# Reshaping a nanobody against the CheA HPt domain

The target was the HPt domain of chemotaxis protein CheA from Borreliella burgdorferi.

Target sequence: MEILDLENEELLGVFFEEAQNLVDILEENIMSLEDDPNNSDTIDEIFRAAHTLKGSSASLDMMELSDFTHIVEDVFDAIRDGKVNINNDLVDLLLSSLDVIKEMLALR

Starting nanobody, numbered sequentially along the chain: QWQLVESGGGLVQAGGSLRLSCTASGRDPDFWLMGWYRQTAGNEREWVAYIFLFGSTVYADSVKGRFTISRDNAKNTVYLQMNSLKPEDTAVYYCAAADADSEGYTFRGAELSWGQGTPVTVSS

Folding the sequences together gives this model.
């Protein structure tokens, strides 16, 4: 069985670039919910970005990032189910948490 | 669940070109990484190229400048355009993918899903 080579430094460097892009997508779409909180396409985009980042970061043993994105995924799943309402306090919390994640990615 | 199906392999003269494609059939998973490996007789599979969800690429030194990987996320399809082919490119080429639902998130590393392989022969 062939496995992904976690010692490939070029692969990891490109992953960090891709992760930063996913975080930017999360941030942009979460910010847009302040003005359009019921936009299902935006909510779906946030969910997909979080889902992808959770899986990829877990695969590369980046568990802090994976754990955070799992929480984001769960929150937006609950929003899609109508169990949680989007408000400015939630948006602010998520954006603040993303700032922490951005700092973690910059240290890597 | 799903299968990775390669196509496009064959016999080509040195200096020629081939385009490989690989499509996930069945359930439509979110692959955050897709790529190509190749294998010659008696050797382990070696990576050739990777492409990430947003199009960032990584190439093995032996193929840089000659091979181009691309993907169509809507179709879960990856392509390998192989130009300036050399006899040493002769191998069975395997499509590989890692999906977002992958379970191997620890030291054991990410397990790749594999296609059955498509043979490429480059004659001198």
């Amino acid at each position: 069985m062939e496995i992904l080579d976690l010692e490939n430094e070029e692969l990891l460097g490109v992953f960090f670039e891709e992760a930063q892009n996913l975080v930017d997508i999360l941030e942009e779409n979460i910010m847009s919910l302040e003005d359009d909180p019921n936009n299902s396409d935006t909510i779906d985009e946030i969910f997909r970005a979080a889902h992808t980042l959770k899986g990829s970061s877990a695969s590369l043993d980046m568990m802090e990032l994976s754990d955070f994105t799992h929480i984001v995924e769960d929150v937006f799943d609950a929003i899609r189910d109508g169990k949680v309402n989007i408000n400015n306090d939630l948006v602010d919390l998520l954006l603040s948490s993303l700032d922490v994640i951005k700092e973690m990615l910059a240290l890597r | 669940q799903w299968q990775l199906v390669e196509s496009g392999g064959g016999l080509v003269q040195a200096g020629g070109s081939l385009r490989l494609s690989c499509t996930a059939s069945g359930r439509d998973p979110d692959f955050w990484l897709m790529g190509w490996y190749r294998q010659t007789a008696g050797n382990e599979r070696e990576w050739v190229a990777y492409i990430f969800l947003f199009g960032s690429t990584v190439y093995a030194d032996s193929v840089k400048g000659r091979f181009t990987i691309s993907r169509d996320n809507a179709k879960n399809t990856v392509y390998l355009q192989m130009n300036s082919l050399k006899p040493e490119d002769t191998a069975v080429y395997y499509c590989a993918a890692a999906d977002a639902d992958s379970e191997g998130y620890t030291f054991r590393g990410a397990e790749l899903s594999w296609g059955q392989g498509t043979p490429v022969t480059v004659s001198s």

All structures and outcomes here, however plausible, were computed rather than measured.

## 1. D101E+S102R+E103L

Let's begin in the binder's CDR3, where Asp101 hydrogen-bonded to target His51, while Ser102 and Glu103 had no steady partners. The triple replacement was predicted to reduce affinity, so the starting design remained the current lead. Glu101 still touched His51 but lost the hydrogen bond, which may have outweighed contacts gained elsewhere.

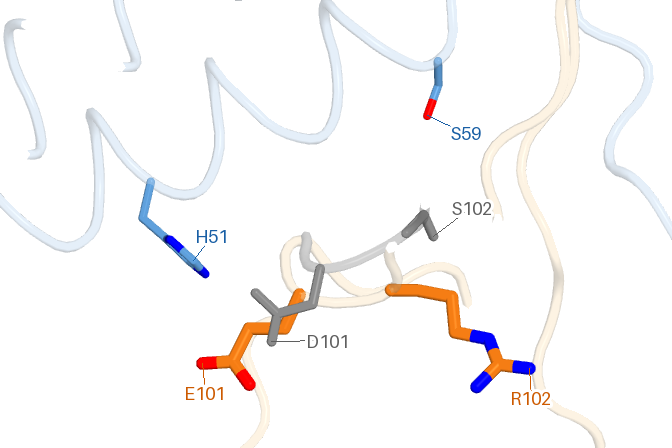
D101E and S102R near target His51 and Ser59, with old side chains gray, new ones orange and target residues blue. The close-ups each come from a single predicted structure, whose polar contacts are dashed; the discussion ignores those that don't recur across predictions.

## 2. V58I+D101E+E103L

Now take two of those replacements and add one at binder Val58, which rested against target Glu10, Leu11 and Val14. With these changes, the complex was expected to form far less readily. No reliable binding arrangement emerged, so we have no contacts to explain why.

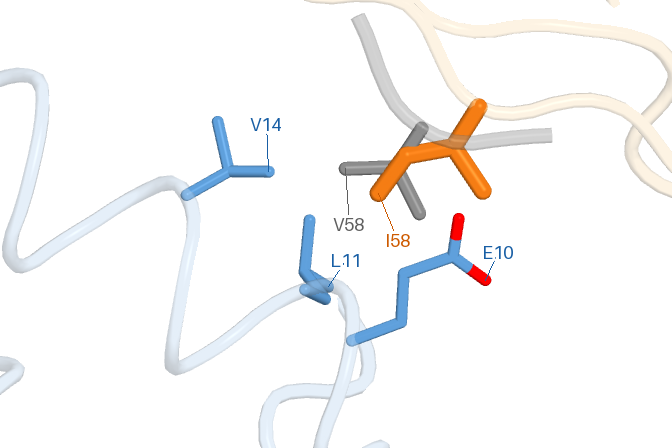
V58I beside target Glu10, Leu11 and Val14.

## 3. F54Y+D101S+S102H

Here binder Asp101 and Ser102 changed along with Phe54, which lay against target Glu18, Asn21, Leu22 and Ile25. Per the model, this mutant probably lowered affinity. Tyr54 hydrogen-bonded to the backbone of target Arg48 and Ala49, but binder positions 54 and 56 lost their backbone bonds to Glu18, and Ser101 let go of His51. Perhaps the added hydroxyl drew the ring away from a better seat.

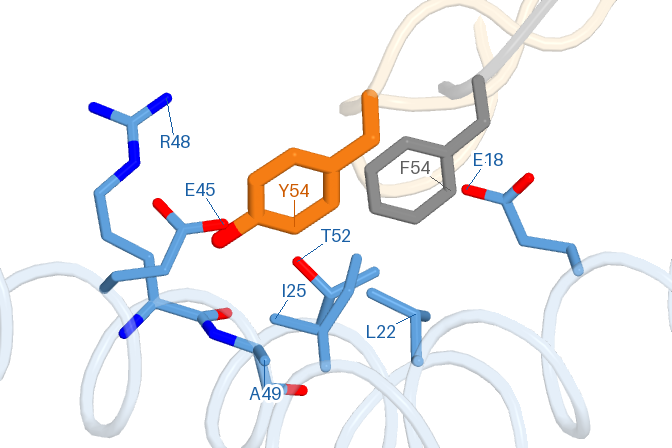
F54Y among target Glu18, Leu22, Ile25, Arg48, Ala49 and Thr52.

## 4. V58I+E103L+F107L

Back to binder Val58, beside target Glu10, Leu11 and Val14, now replaced together with Glu103 and Phe107, neither in steady contact. The change slightly increased predicted affinity, and this mutant became the current lead. Ile58 kept Glu10 and Leu11. Binder Leu53 gained a backbone hydrogen bond to target Glu18, while binder Lys64 lost its salt bridge to Glu10. That trade may explain the small margin.

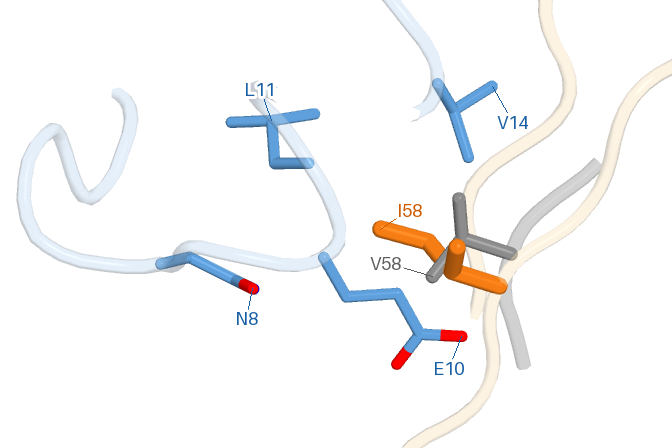
V58I with target Asn8, Glu10, Leu11 and Val14.

## 5. S56L+R108F+A110M

In this lead, Ser56 hydrogen-bonded to target Glu18, Arg108 grazed target Ile3, and Ala110 sat against target Leu4 and Ser59. The replacements sharply reduced predicted affinity, and the binder could not be placed reliably. Leucine's side chain cannot hydrogen-bond, and methionine may have been too bulky, but those are guesses.

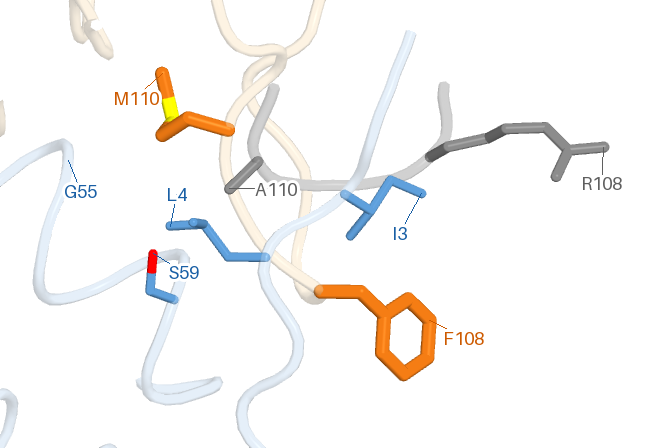
A110M and R108F near target Ile3, Leu4, Gly55 and Ser59.

## 6. L103I+Y105S+T106S

Of these binder residues, only Tyr105 had steady partners, target Ala58 and Met63. The mutant's complex was expected to form about as readily, and the current lead stayed. Ser105 lost those contacts, but Ile103 reached target Lys54, Gly55 and Ala58, and salt bridges appeared elsewhere. Gains and losses apparently cancelled.

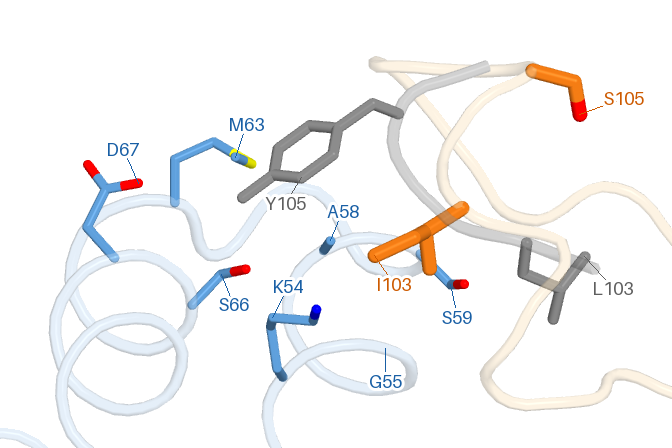
L103I and Y105S near target Lys54, Gly55, Ala58 and Met63.

## 7. W32F+S56N+Y105A

Now to CDR1, where binder Trp32 touched target Leu4, Ser56, Ser59 and Leu60. It changed alongside binder Ser56, bonded to target Glu18, and binder Tyr105, against target Ala58 and Met63. Per the model, the combination probably boosted affinity, making it the current lead.

Notice where the smaller ring went: Phe32 met target Phe15, Glu18 and Ser56. Binder Asn56 kept the Glu18 bond and added target Val14, while Ala105 made no steady contact. Binder Ala100 and Leu103 also gained contacts along the target helix carrying Thr52. The overall fit may have tightened, though we cannot credit any one replacement.

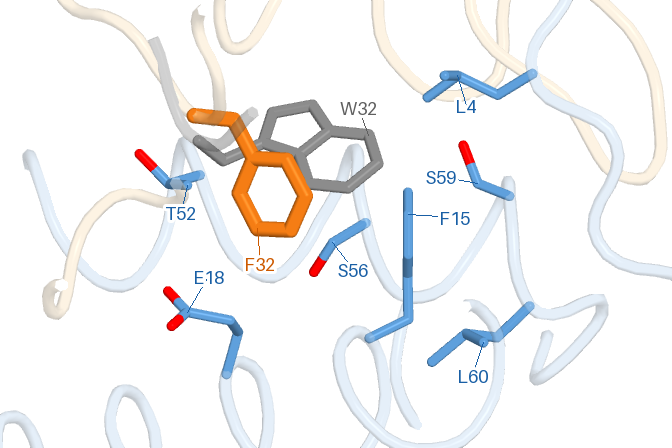
W32F among target Leu4, Phe15, Glu18, Ser56, Ser59 and Leu60.

## 8. D101E+S102R+E111G

Binder Asp101 still bonded to target His51, Ser102 had no steady partner, and Glu111 touched target Met1. Changing all three greatly decreased computed affinity. Glu101 again met His51 without a hydrogen bond, Gly111 lost Met1, and nearby binder Gly109 and Ala110 released target Ser59 and Leu4. A flexible glycine at 111 may have unsettled that stretch.

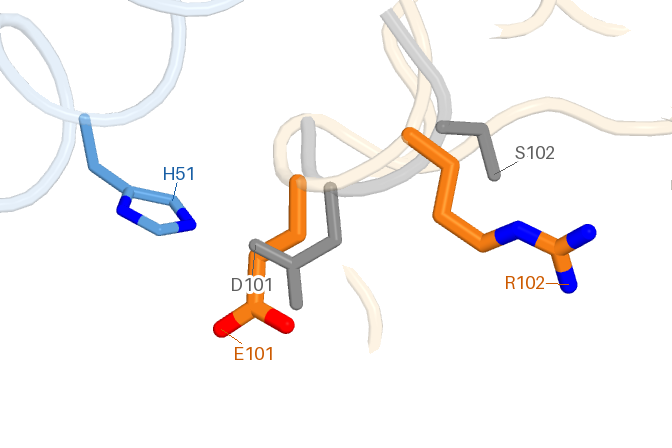
D101E and S102R near target His51.

## 9. D28I+D101E+A110G

This time binder Asp101, the partner of target His51, changed with Asp28, which had no steady contact, and Ala110, which touched target Leu4. These replacements enhanced predicted affinity, and the mutant became the current lead.

The binder shifted, and Glu101 now both lay against His51 and hydrogen-bonded to it. Binder Ala100 gained target Gly55 and Ser56, plus a backbone bond to Ser59. Neither Ile28 nor Gly110 held a steady contact. So the longer glutamate seems to have depended on its surroundings to make its bond.

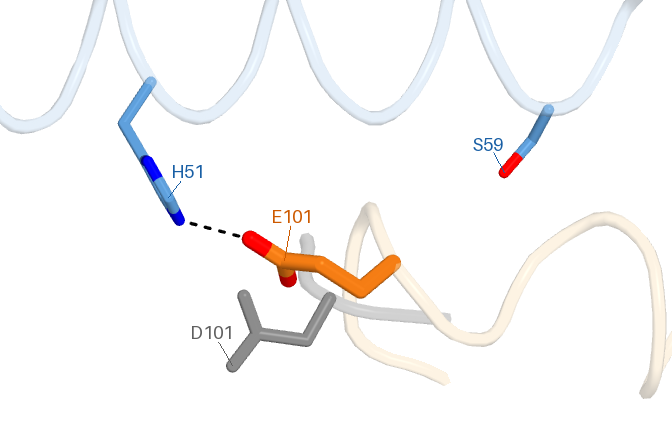
D101E with target His51 and Ser59.

## 10. Y50V+G104N+R108M

In the new lead, Tyr50 had no steady contact, Gly104 brushed target Ser59, and Arg108 brushed target Met1, Ile3 and Ser59. With all three replaced, the complex was expected to form far less readily. The new side chains made little contact, but the binder moved, losing the salt bridge from its Lys64 to target Glu10. Direct contacts explain little here; the old residues may have supported the loops' shape.

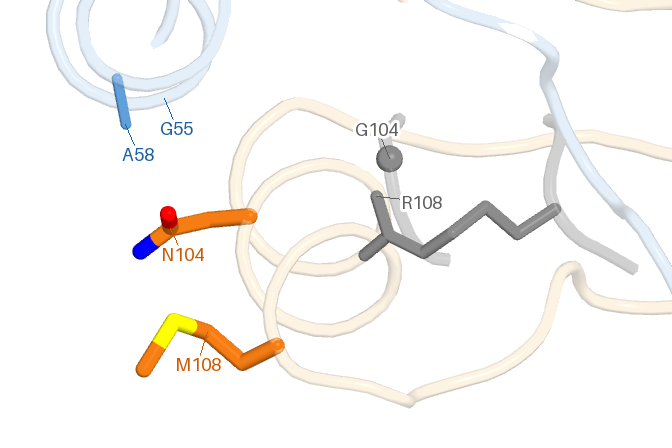
R108M and G104N near target Gly55 and Ala58, with the old binder overlaid on the new pose.

## 11. F32W+A100P+E101D

This mutant restored two starting residues and added a proline. Binder Phe32 had touched target Phe15, Glu18, Thr52 and Ser56, while Ala100 and Glu101 had bonded to target Ser59 and His51. Per the model, it probably lowered affinity. The binder shifted, and Trp32 returned to its original partners. Asp101 kept the His51 bond, but Pro100 lost the one to Ser59, possibly because proline constrains the backbone and lacks an amide hydrogen.

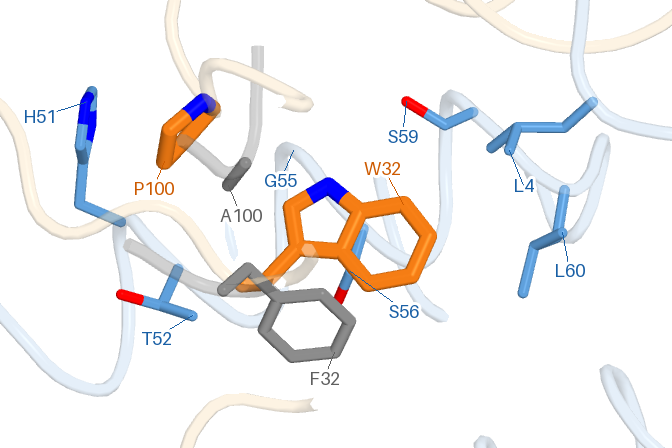
F32W and A100P near target Leu4, His51, Thr52, Ser56 and Ser59.

## 12. F52L+L107I+R108Y

Binder Phe52 covered target Leu11, Val14 and Glu18, Leu107 also touched Leu11, and Arg108 made only glancing contacts. Changing them greatly decreased predicted affinity and left no dependable complex. Leucine may not have filled the ring's place, although the other replacements could equally be responsible.

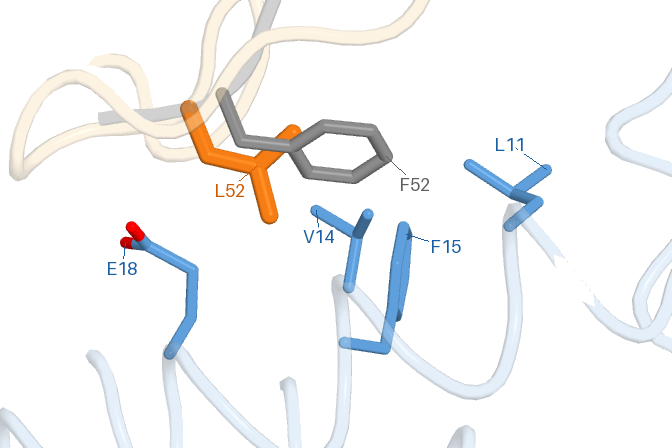
F52L beside target Leu11, Val14, Phe15 and Glu18.

## 13. L53D+E101A+L107F

Binder Leu53 bonded through its backbone to target Glu18, Glu101 held target His51, and Leu107 met target Leu11. The replacements strongly reduced modelled affinity, with no trustworthy structure to inspect. Chemistry suggests two suspects: aspartate could repel Glu18, and alanine's side chain cannot bond to His51.

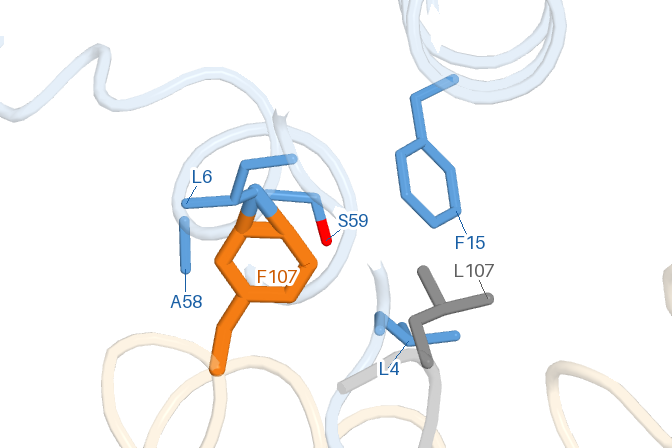
L107F near target Leu4, Leu6, Phe15, Ala58 and Ser59, with the old binder overlaid on the new pose.

## 14. N56H+T57I+I58M

Along CDR2, binder Asn56 bonded to target Glu18, Thr57 skimmed target Glu10 and Val14, and Ile58 touched both of those and Leu11. After these changes, the complex was expected to form much less readily. Its geometry was uncertain, so we can only suspect that the new side chains fitted this helix poorly.

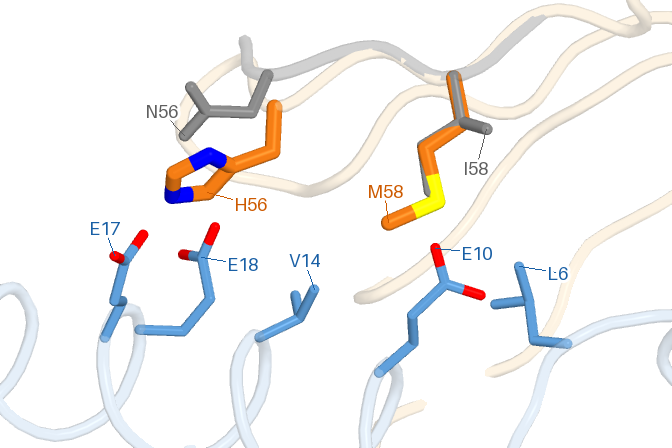
I58M and N56H near target Glu10, Val14, Glu17 and Glu18, with the old binder overlaid on the new pose.

## 15. F52Y+E101H+R108V

Consider binder Phe52 again, against target Leu11, Val14 and Glu18, replaced along with Glu101, at target His51, and the lightly engaged Arg108. Per the model, this probably lowered affinity a great deal. No convincing placement emerged. Burying a hydroxyl or disturbing the His51 bond might each have contributed.

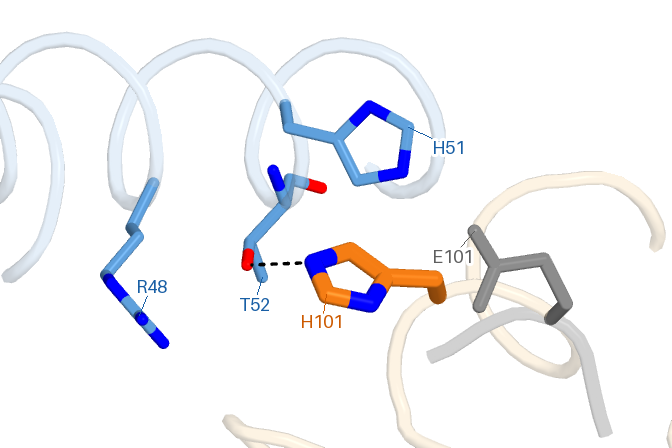
E101H near target Arg48, His51 and Thr52, with the old binder overlaid on the new pose.

## What this target wants

The best design was mutant 9, carrying D28I+W32F+S56N+V58I+D101E+E103L+Y105A+F107L+A110G. It was predicted to bind far better than the start, with moderate confidence in its interface.

Final sequence: QWQLVESGGGLVQAGGSLRLSCTASGRIPDFFLMGWYRQTAGNEREWVAYIFLFGNTIYADSVKGRFTISRDNAKNTVYLQMNSLKPEDTAVYYCAAADAESLGATLRGGELSWGQGTPVTVSS

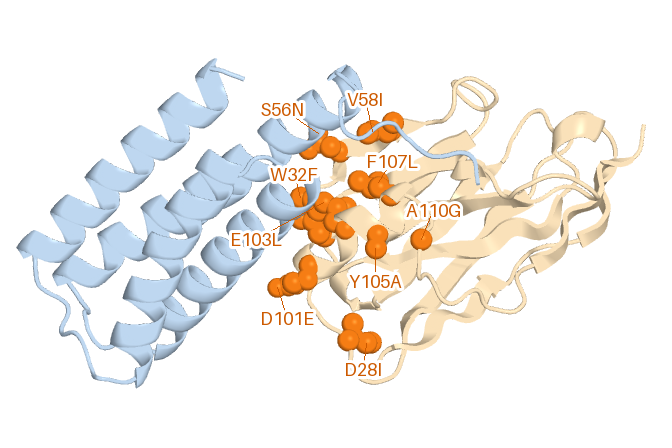
The final complex, with the target pale blue, the binder pale orange and side chains that differ from the start as orange spheres.

So what should you take home? Replacements always came in groups, so the lessons are inferences. Along the target helix from Glu10 to Ile25, the predictions favored hydrophobic binder side chains: phenylalanine at 32, 52 and 54, isoleucine at 58 and leucine at 107. Amid that packing, they favored hydrogen bonds to target Glu18, from the binder backbone at 53 and 54 and a small polar side chain at 56.

On the helix carrying target His51, they favored alanine at binder position 100 and an acidic residue at 101, placed to hydrogen-bond with that histidine. Salt bridges from binder Asp30 and Lys64 to target Arg48 and Glu10 rounded out the interface.

The predictions disfavored combinations that replaced binder Phe52 or Phe54, or put an acid at 53, leucine or histidine at 56, or proline at 100. And be careful with lightly engaged residues too: every mutant that replaced binder Arg108 was predicted to bind far worse.